Interviewer: Which surface of the target, holo-[acyl-carrier-protein] synthase from the Terrabacteria group, does this nanobody cover?

The target sequence is MIRAIGVDIADLSRLKKVWQKHPERFLYRHFTPEEIKYCRAKIDPLESIAARFAAKEAFQKCWPENHGWQDVWVEMEGVKPKLKFSAKITKAMQEDNLVAHLSLSHDKDHAIAMVVLEELV

The starting nanobody is QVQLQESGGGLVQAGGSLRLSCAASGRDFFLFRMGWYRQAPGKERELVATISILESQQYADSVRGRFTIARDNAKNTVYLQMNSLNPEDTAVYYCNADDSSFPSDKEEKYWGQGTQVTVSS

Designer: A largely helical face, with a hydrophobic patch around L15, F26 and F53, charged residues including R14, R29 and E57, and a loop from N66 to D71. Numbering runs sequentially along each chain, without an antibody scheme. Every structure and binding effect here is computed, not measured.

Each variant builds on the best design so far, the template. Substituted residues always belong to the binder, and the residues they touch belong to the target.

Interviewer: Take R33→D, F102→A and D105→G. R33 pairs with E57 and touches Q60, F102 lies against Y28 and Q70, and D105 grazes K88. Is the target predicted to be bound less tightly?

Designer: Yes, less tightly, and the binder cannot be placed reliably. An acid facing E57 or the missing aromatic ring could contribute.

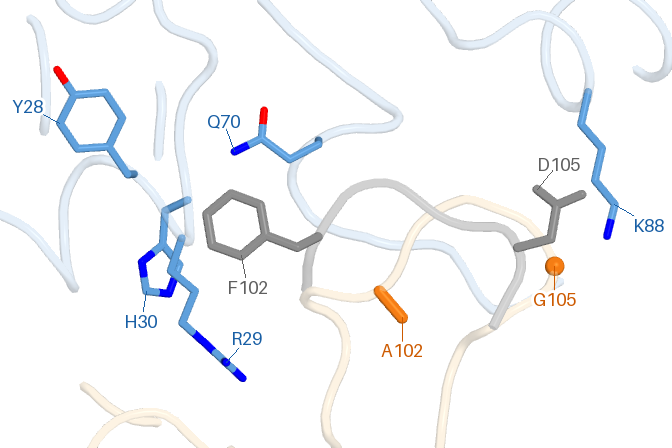
F102→A and D105→G near target Y28, Q70 and K88, with old side chains gray, new ones orange and target residues blue. Here and below, any dashes link polar atoms that lie close in one sampled model; the text follows the consensus of the predictions, so the two can differ.

Interviewer: Consider F32→D, R33→K and S101→Y. F32 brushes R29, S101 rests against it, and R33 pairs with E57. Do these compromise predicted binding?

Designer: No, the variant roughly matches the template, which stays. D32 forms a salt bridge with R29, K33 hydrogen-bonds to Q60, and Y101 only skims R29. The new bridge may offset those lost to target E57 and R25.

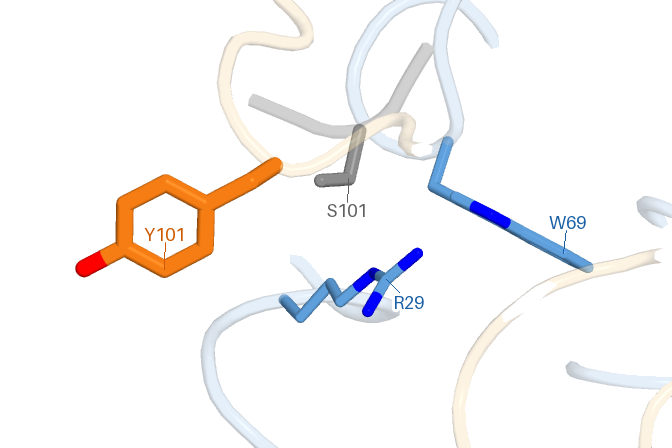
S101→Y beside target R29 and W69.

Interviewer: In CDR2, S52 grazes E57 and L54 nestles among A10, R14, L15 and F53; in CDR3, S101 touches R29. Do S52→I, L54→P and S101→N gain or lose affinity?

Designer: They lose a great deal of predicted affinity, and no dependable binding mode emerges. Proline might distort CDR2 while removing leucine's hydrophobic contacts.

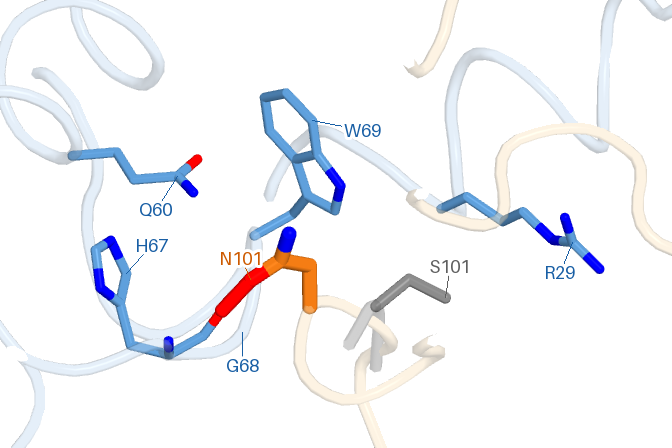
S101→N near target R29, Q60 and W69.

Interviewer: What about F32→D, S52→Y and L54→I? F32 and S52 lightly touch R29 and E57, respectively, and L54 occupies the hydrophobic patch. Will modelled binding be less tight?

Designer: No, about equally tight, so the template stands. I54 keeps leucine's partners, suggesting that a similar aliphatic side chain fits. Y52 hydrogen-bonds to H30 and meets F53 and W69, but D32 makes no lasting contact and binder S56 loses its bond to D8.

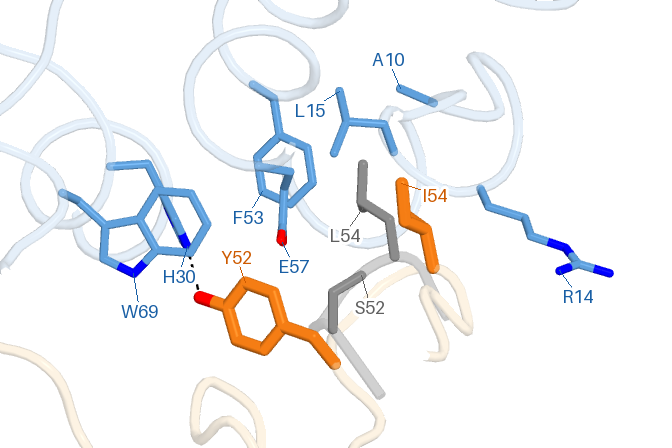
L54→I and S52→Y among target L15, H30, F53 and W69.

Interviewer: Next are I53→W, L54→Q and S101→I. I53 contacts F26, H30 and F53, L54 shares that patch, and S101 meets R29. Is predicted binding compromised?

Designer: Yes, severely, and the docking is uncertain. Bulky tryptophan beside polar glutamine may suit the patch poorly.

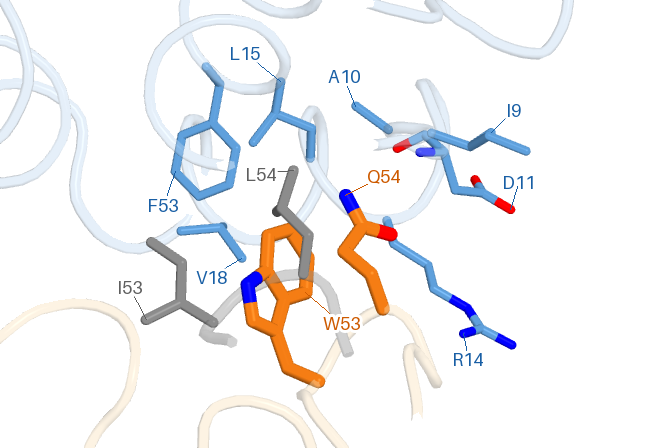
L54→Q and I53→W near target L15, V18 and F53.

Interviewer: With I53→T, L54→Y and F102→W, the same CDR2 pair changes, along with the ring against Y28 and Q70. Does affinity rise or fall?

Designer: Predicted affinity falls sharply, again without a trustworthy placement. Threonine offers less hydrophobic surface and tyrosine needs more room, though the tryptophan could also matter.

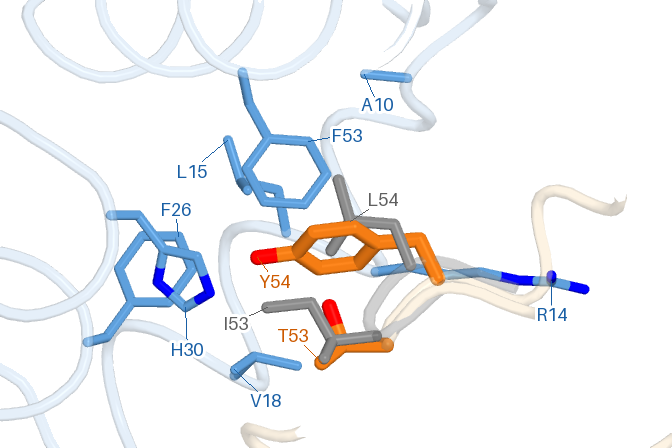
L54→Y and I53→T near target L15, F26 and F53.

Interviewer: In CDR1, L31 touches R25, F26 and R29. S56 hydrogen-bonds to D8, and S101 meets R29. Should we expect a looser hold after L31→F, S56→T and S101→D?

Designer: Yes, a looser one is predicted. F31 additionally reaches V18, H22 and H30, and D101 bonds to W69. But the binder shifts, losing the D8 bond and S100's backbone bond to W69. The larger ring may gain its contacts at the expense of the overall fit.

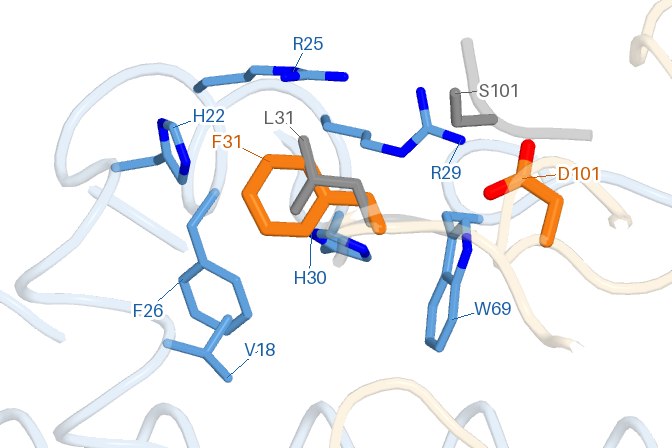
L31→F and S101→D with target F26, R29, H30 and W69.

Interviewer: Now L54→F, D99→Y and K109→Y. L54 sits against L15 and F53, D99 forms a salt bridge with R29, and K109 skims N66. Does modelled binding suffer?

Designer: Yes, greatly, and no reliable complex is predicted. Crowding at binder position 54 or removal of the bridge might contribute, but neither is isolated.

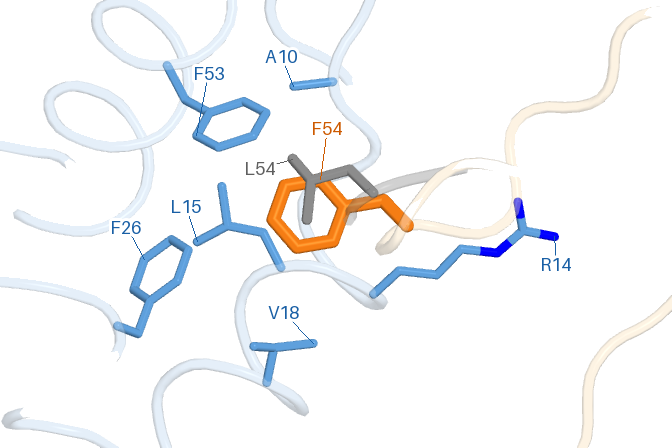
L54→F near target R14, L15 and F53.

Interviewer: F102→P, S104→G and E107→V all lie in CDR3. F102 touches Y28 and Q70, S104 has no regular partner, and E107 hydrogen-bonds to N66. Is affinity gained or lost?

Designer: Predicted affinity is gained, and this becomes the template. P102 only brushes G68, but G104's backbone bonds to D71, V107 lies against N66 and H67, and binder S100 settles against W69. Proline's rigidity and glycine's freedom may together shape CDR3 to the target loop. The ring at 102 is evidently dispensable in this combination.

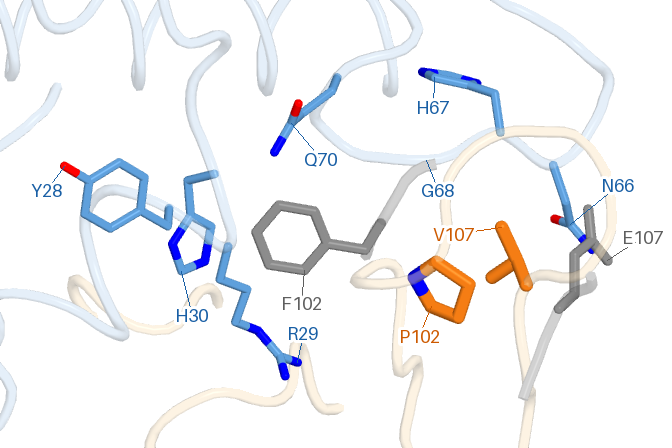
E107→V and F102→P near target N66, H67, G68 and Q70.

Interviewer: In that template, F30 touches H22, S56 bonds to D8, and S101 bonds to R29. Will F30→Y, S56→D and S101→M loosen predicted binding?

Designer: Yes, they loosen it. Y30 bonds to H22 and reaches V18, while M101 gives up the R29 bond. D56 pairs with R14 but sits close to D8, where repulsion between acids may cancel the benefit.

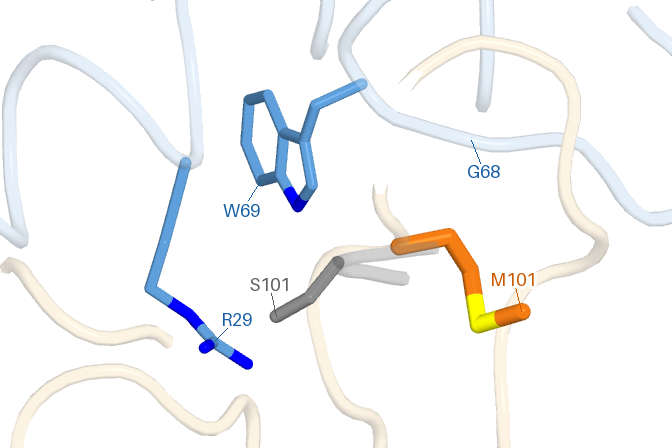
S101→M beside target R29, G68 and W69.

Interviewer: Consider L31→W, R33→N and L54→F. L31 touches R29, R33 engages E57, Q60 and W69, and L54 contacts A10, L15 and F53. Do they compromise binding?

Designer: Yes, heavily, in the prediction. Both new rings find extra partners, including V18 and F26, but N33 holds nothing steadily and binder I53 loses F26 and F53. The rings may displace that isoleucine, and the E57 bridge is gone too.

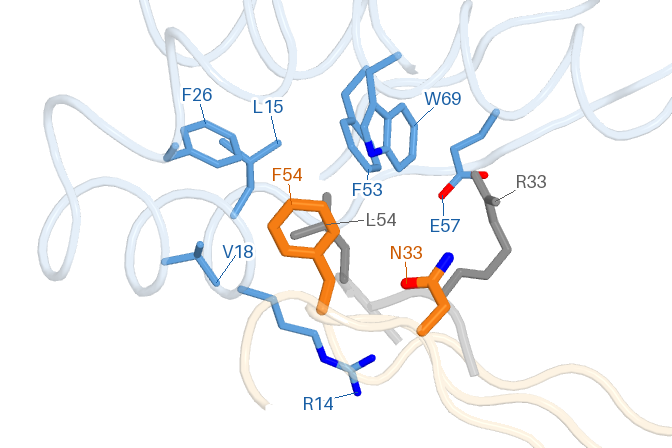
L54→F and R33→N with target F26, F53 and E57.

Interviewer: Then come S52→R, D99→L and S100→R. S52 grazes E57, D99 pairs with R29, and S100 lies against W69, bonded backbone to backbone. Does the variant gain or lose affinity?

Designer: It gains a large amount of predicted affinity and becomes the template. R52 takes over the E57 bridge from binder R33 and bonds to Q60, despite the nearby positive K61. R100 lies along Q60, H67, G68 and W69, bonding to the backbone of H67 and G68. L99 rests against R29, and binder S101 now makes the W69 backbone bond.

Arginine's reach and hydrogen-bond donors probably suit this polar region, although the credit belongs to the three substitutions together.

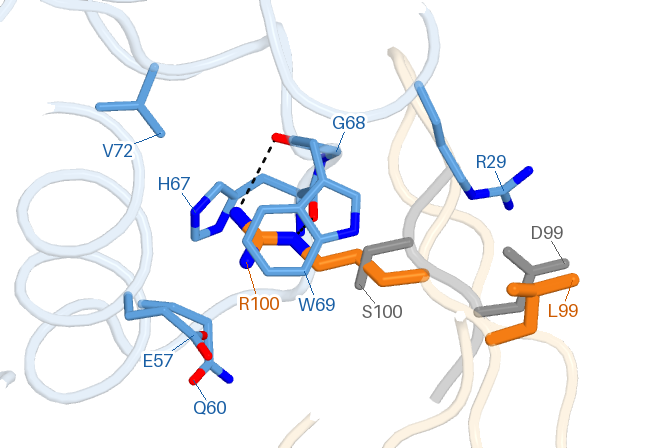
S100→R and D99→L among target R29, Q60, H67, G68 and W69.

Interviewer: Here L31 touches R29, Q58 has no stable partner, and D105 meets N66 and pairs with K88. Is a less tight complex predicted after L31→F, Q58→D and D105→G?

Designer: Yes, less tight. F31 adds R25 and H30, and D58 pairs with K61, but G105 loses both partners. Binder R100 rearranges its bonds and L99 leaves R29, so a disturbed CDR3 may outweigh the additions.

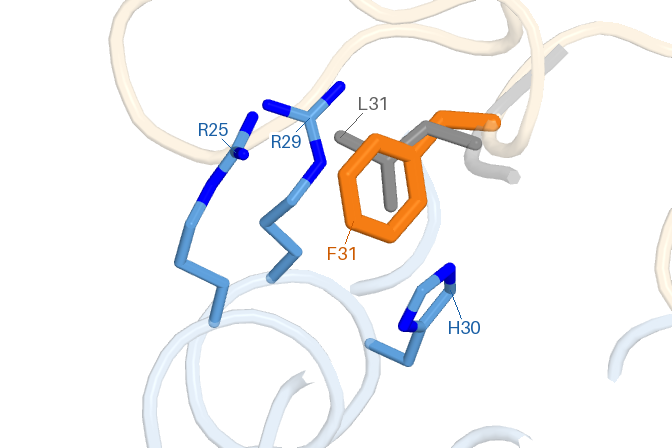
L31→F beside target R25, R29 and H30.

Interviewer: F30 covers V18, H22 and R25, E55 pairs with R14, and D105 with K88. Do F30→V, E55→K and D105→L compromise modelled binding?

Designer: Yes, substantially. V30 retains only H22, K55 touches R14 without a salt bridge, and L105 has no steady partner. Removing acids that face positive residues probably compounds the loss of the ring.

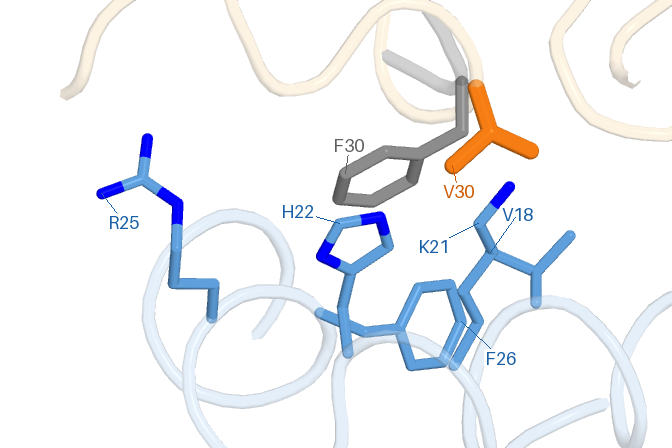
F30→V near target V18, H22 and R25.

Interviewer: Take L31→D, I53→L and P102→T. L31 touches R29, I53 meets H30 and F53, and P102 touches R29 while its backbone bonds to W69 and Q70. Is affinity gained or lost?

Designer: Much predicted affinity is lost. Yet D31 pairs with R29, L53 trades H30 for V18 and F26, and T102 keeps the backbone bonds. The contacts don't explain a drop this large.

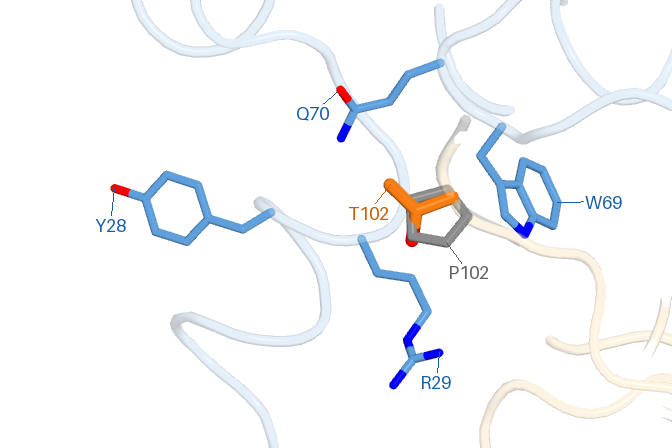
P102→T near target R29, W69 and Q70.

Interviewer: What of F30→P, L99→Y and S101→W? F30 spans V18, H22 and R25, L99 touches R29, and S101 bonds to W69's backbone. Will the target be held less tightly?

Designer: Yes, far less tightly in the model. P30 keeps only H22, Y99 moves to W69, and W101 touches R29 instead of bonding to W69. Binder R100 also loses its bond to H67's backbone, suggesting that the added bulk unsettles CDR3.

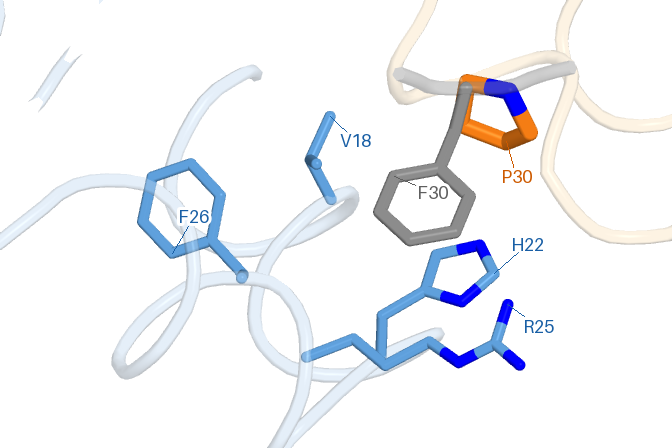
F30→P near target V18, H22 and R25.

Interviewer: Which design comes out best overall?

Designer: The one carrying F102→P, S104→G and E107→V together with S52→R, D99→L and S100→R. It is predicted to bind far better than the start, with a confidently modelled interface.

Its sequence is QVQLQESGGGLVQAGGSLRLSCAASGRDFFLFRMGWYRQAPGKERELVATIRILESQQYADSVRGRFTIARDNAKNTVYLQMNSLNPEDTAVYYCNADLRSPPGDKVEKYWGQGTQVTVSS

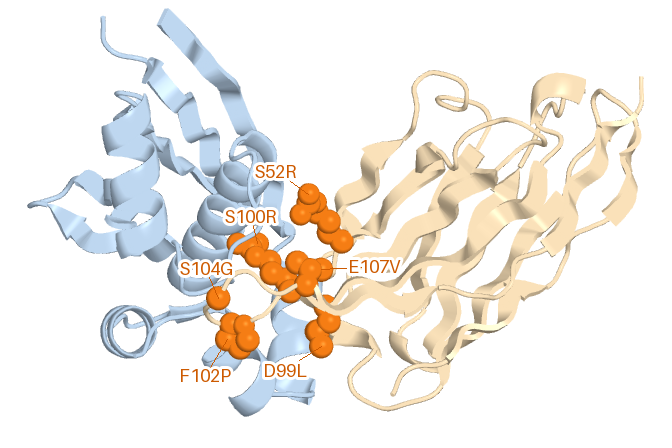
The whole final complex, with the target pale blue, the binder pale orange and side chains that differ from the start as orange spheres.

Interviewer: So what does this target want from a binder?

Designer: The predictions favor mid-sized aliphatic side chains at binder positions 53 and 54 against target F53 and its neighbors, phenylalanine at 30 over V18 and H22, and leucines at 31 and 99 against R29. They favor arginine at 52 for E57 and at 100 for the H67–W69 stretch, with acids at 28, 55 and 105 facing R25, R14 and K88. Binder S101, P102 and G104 follow the target loop through backbone hydrogen bonds, while V107 covers N66.

Since substitutions always come in groups, the cautions are inferences. The predictions argue against aromatics at binder position 31, aromatic, polar or proline residues at 54, shrinking F30, and removing the acids at 55 and 105. An extra salt bridge or a larger ring is no guarantee of tighter predicted binding, especially when it costs contacts elsewhere.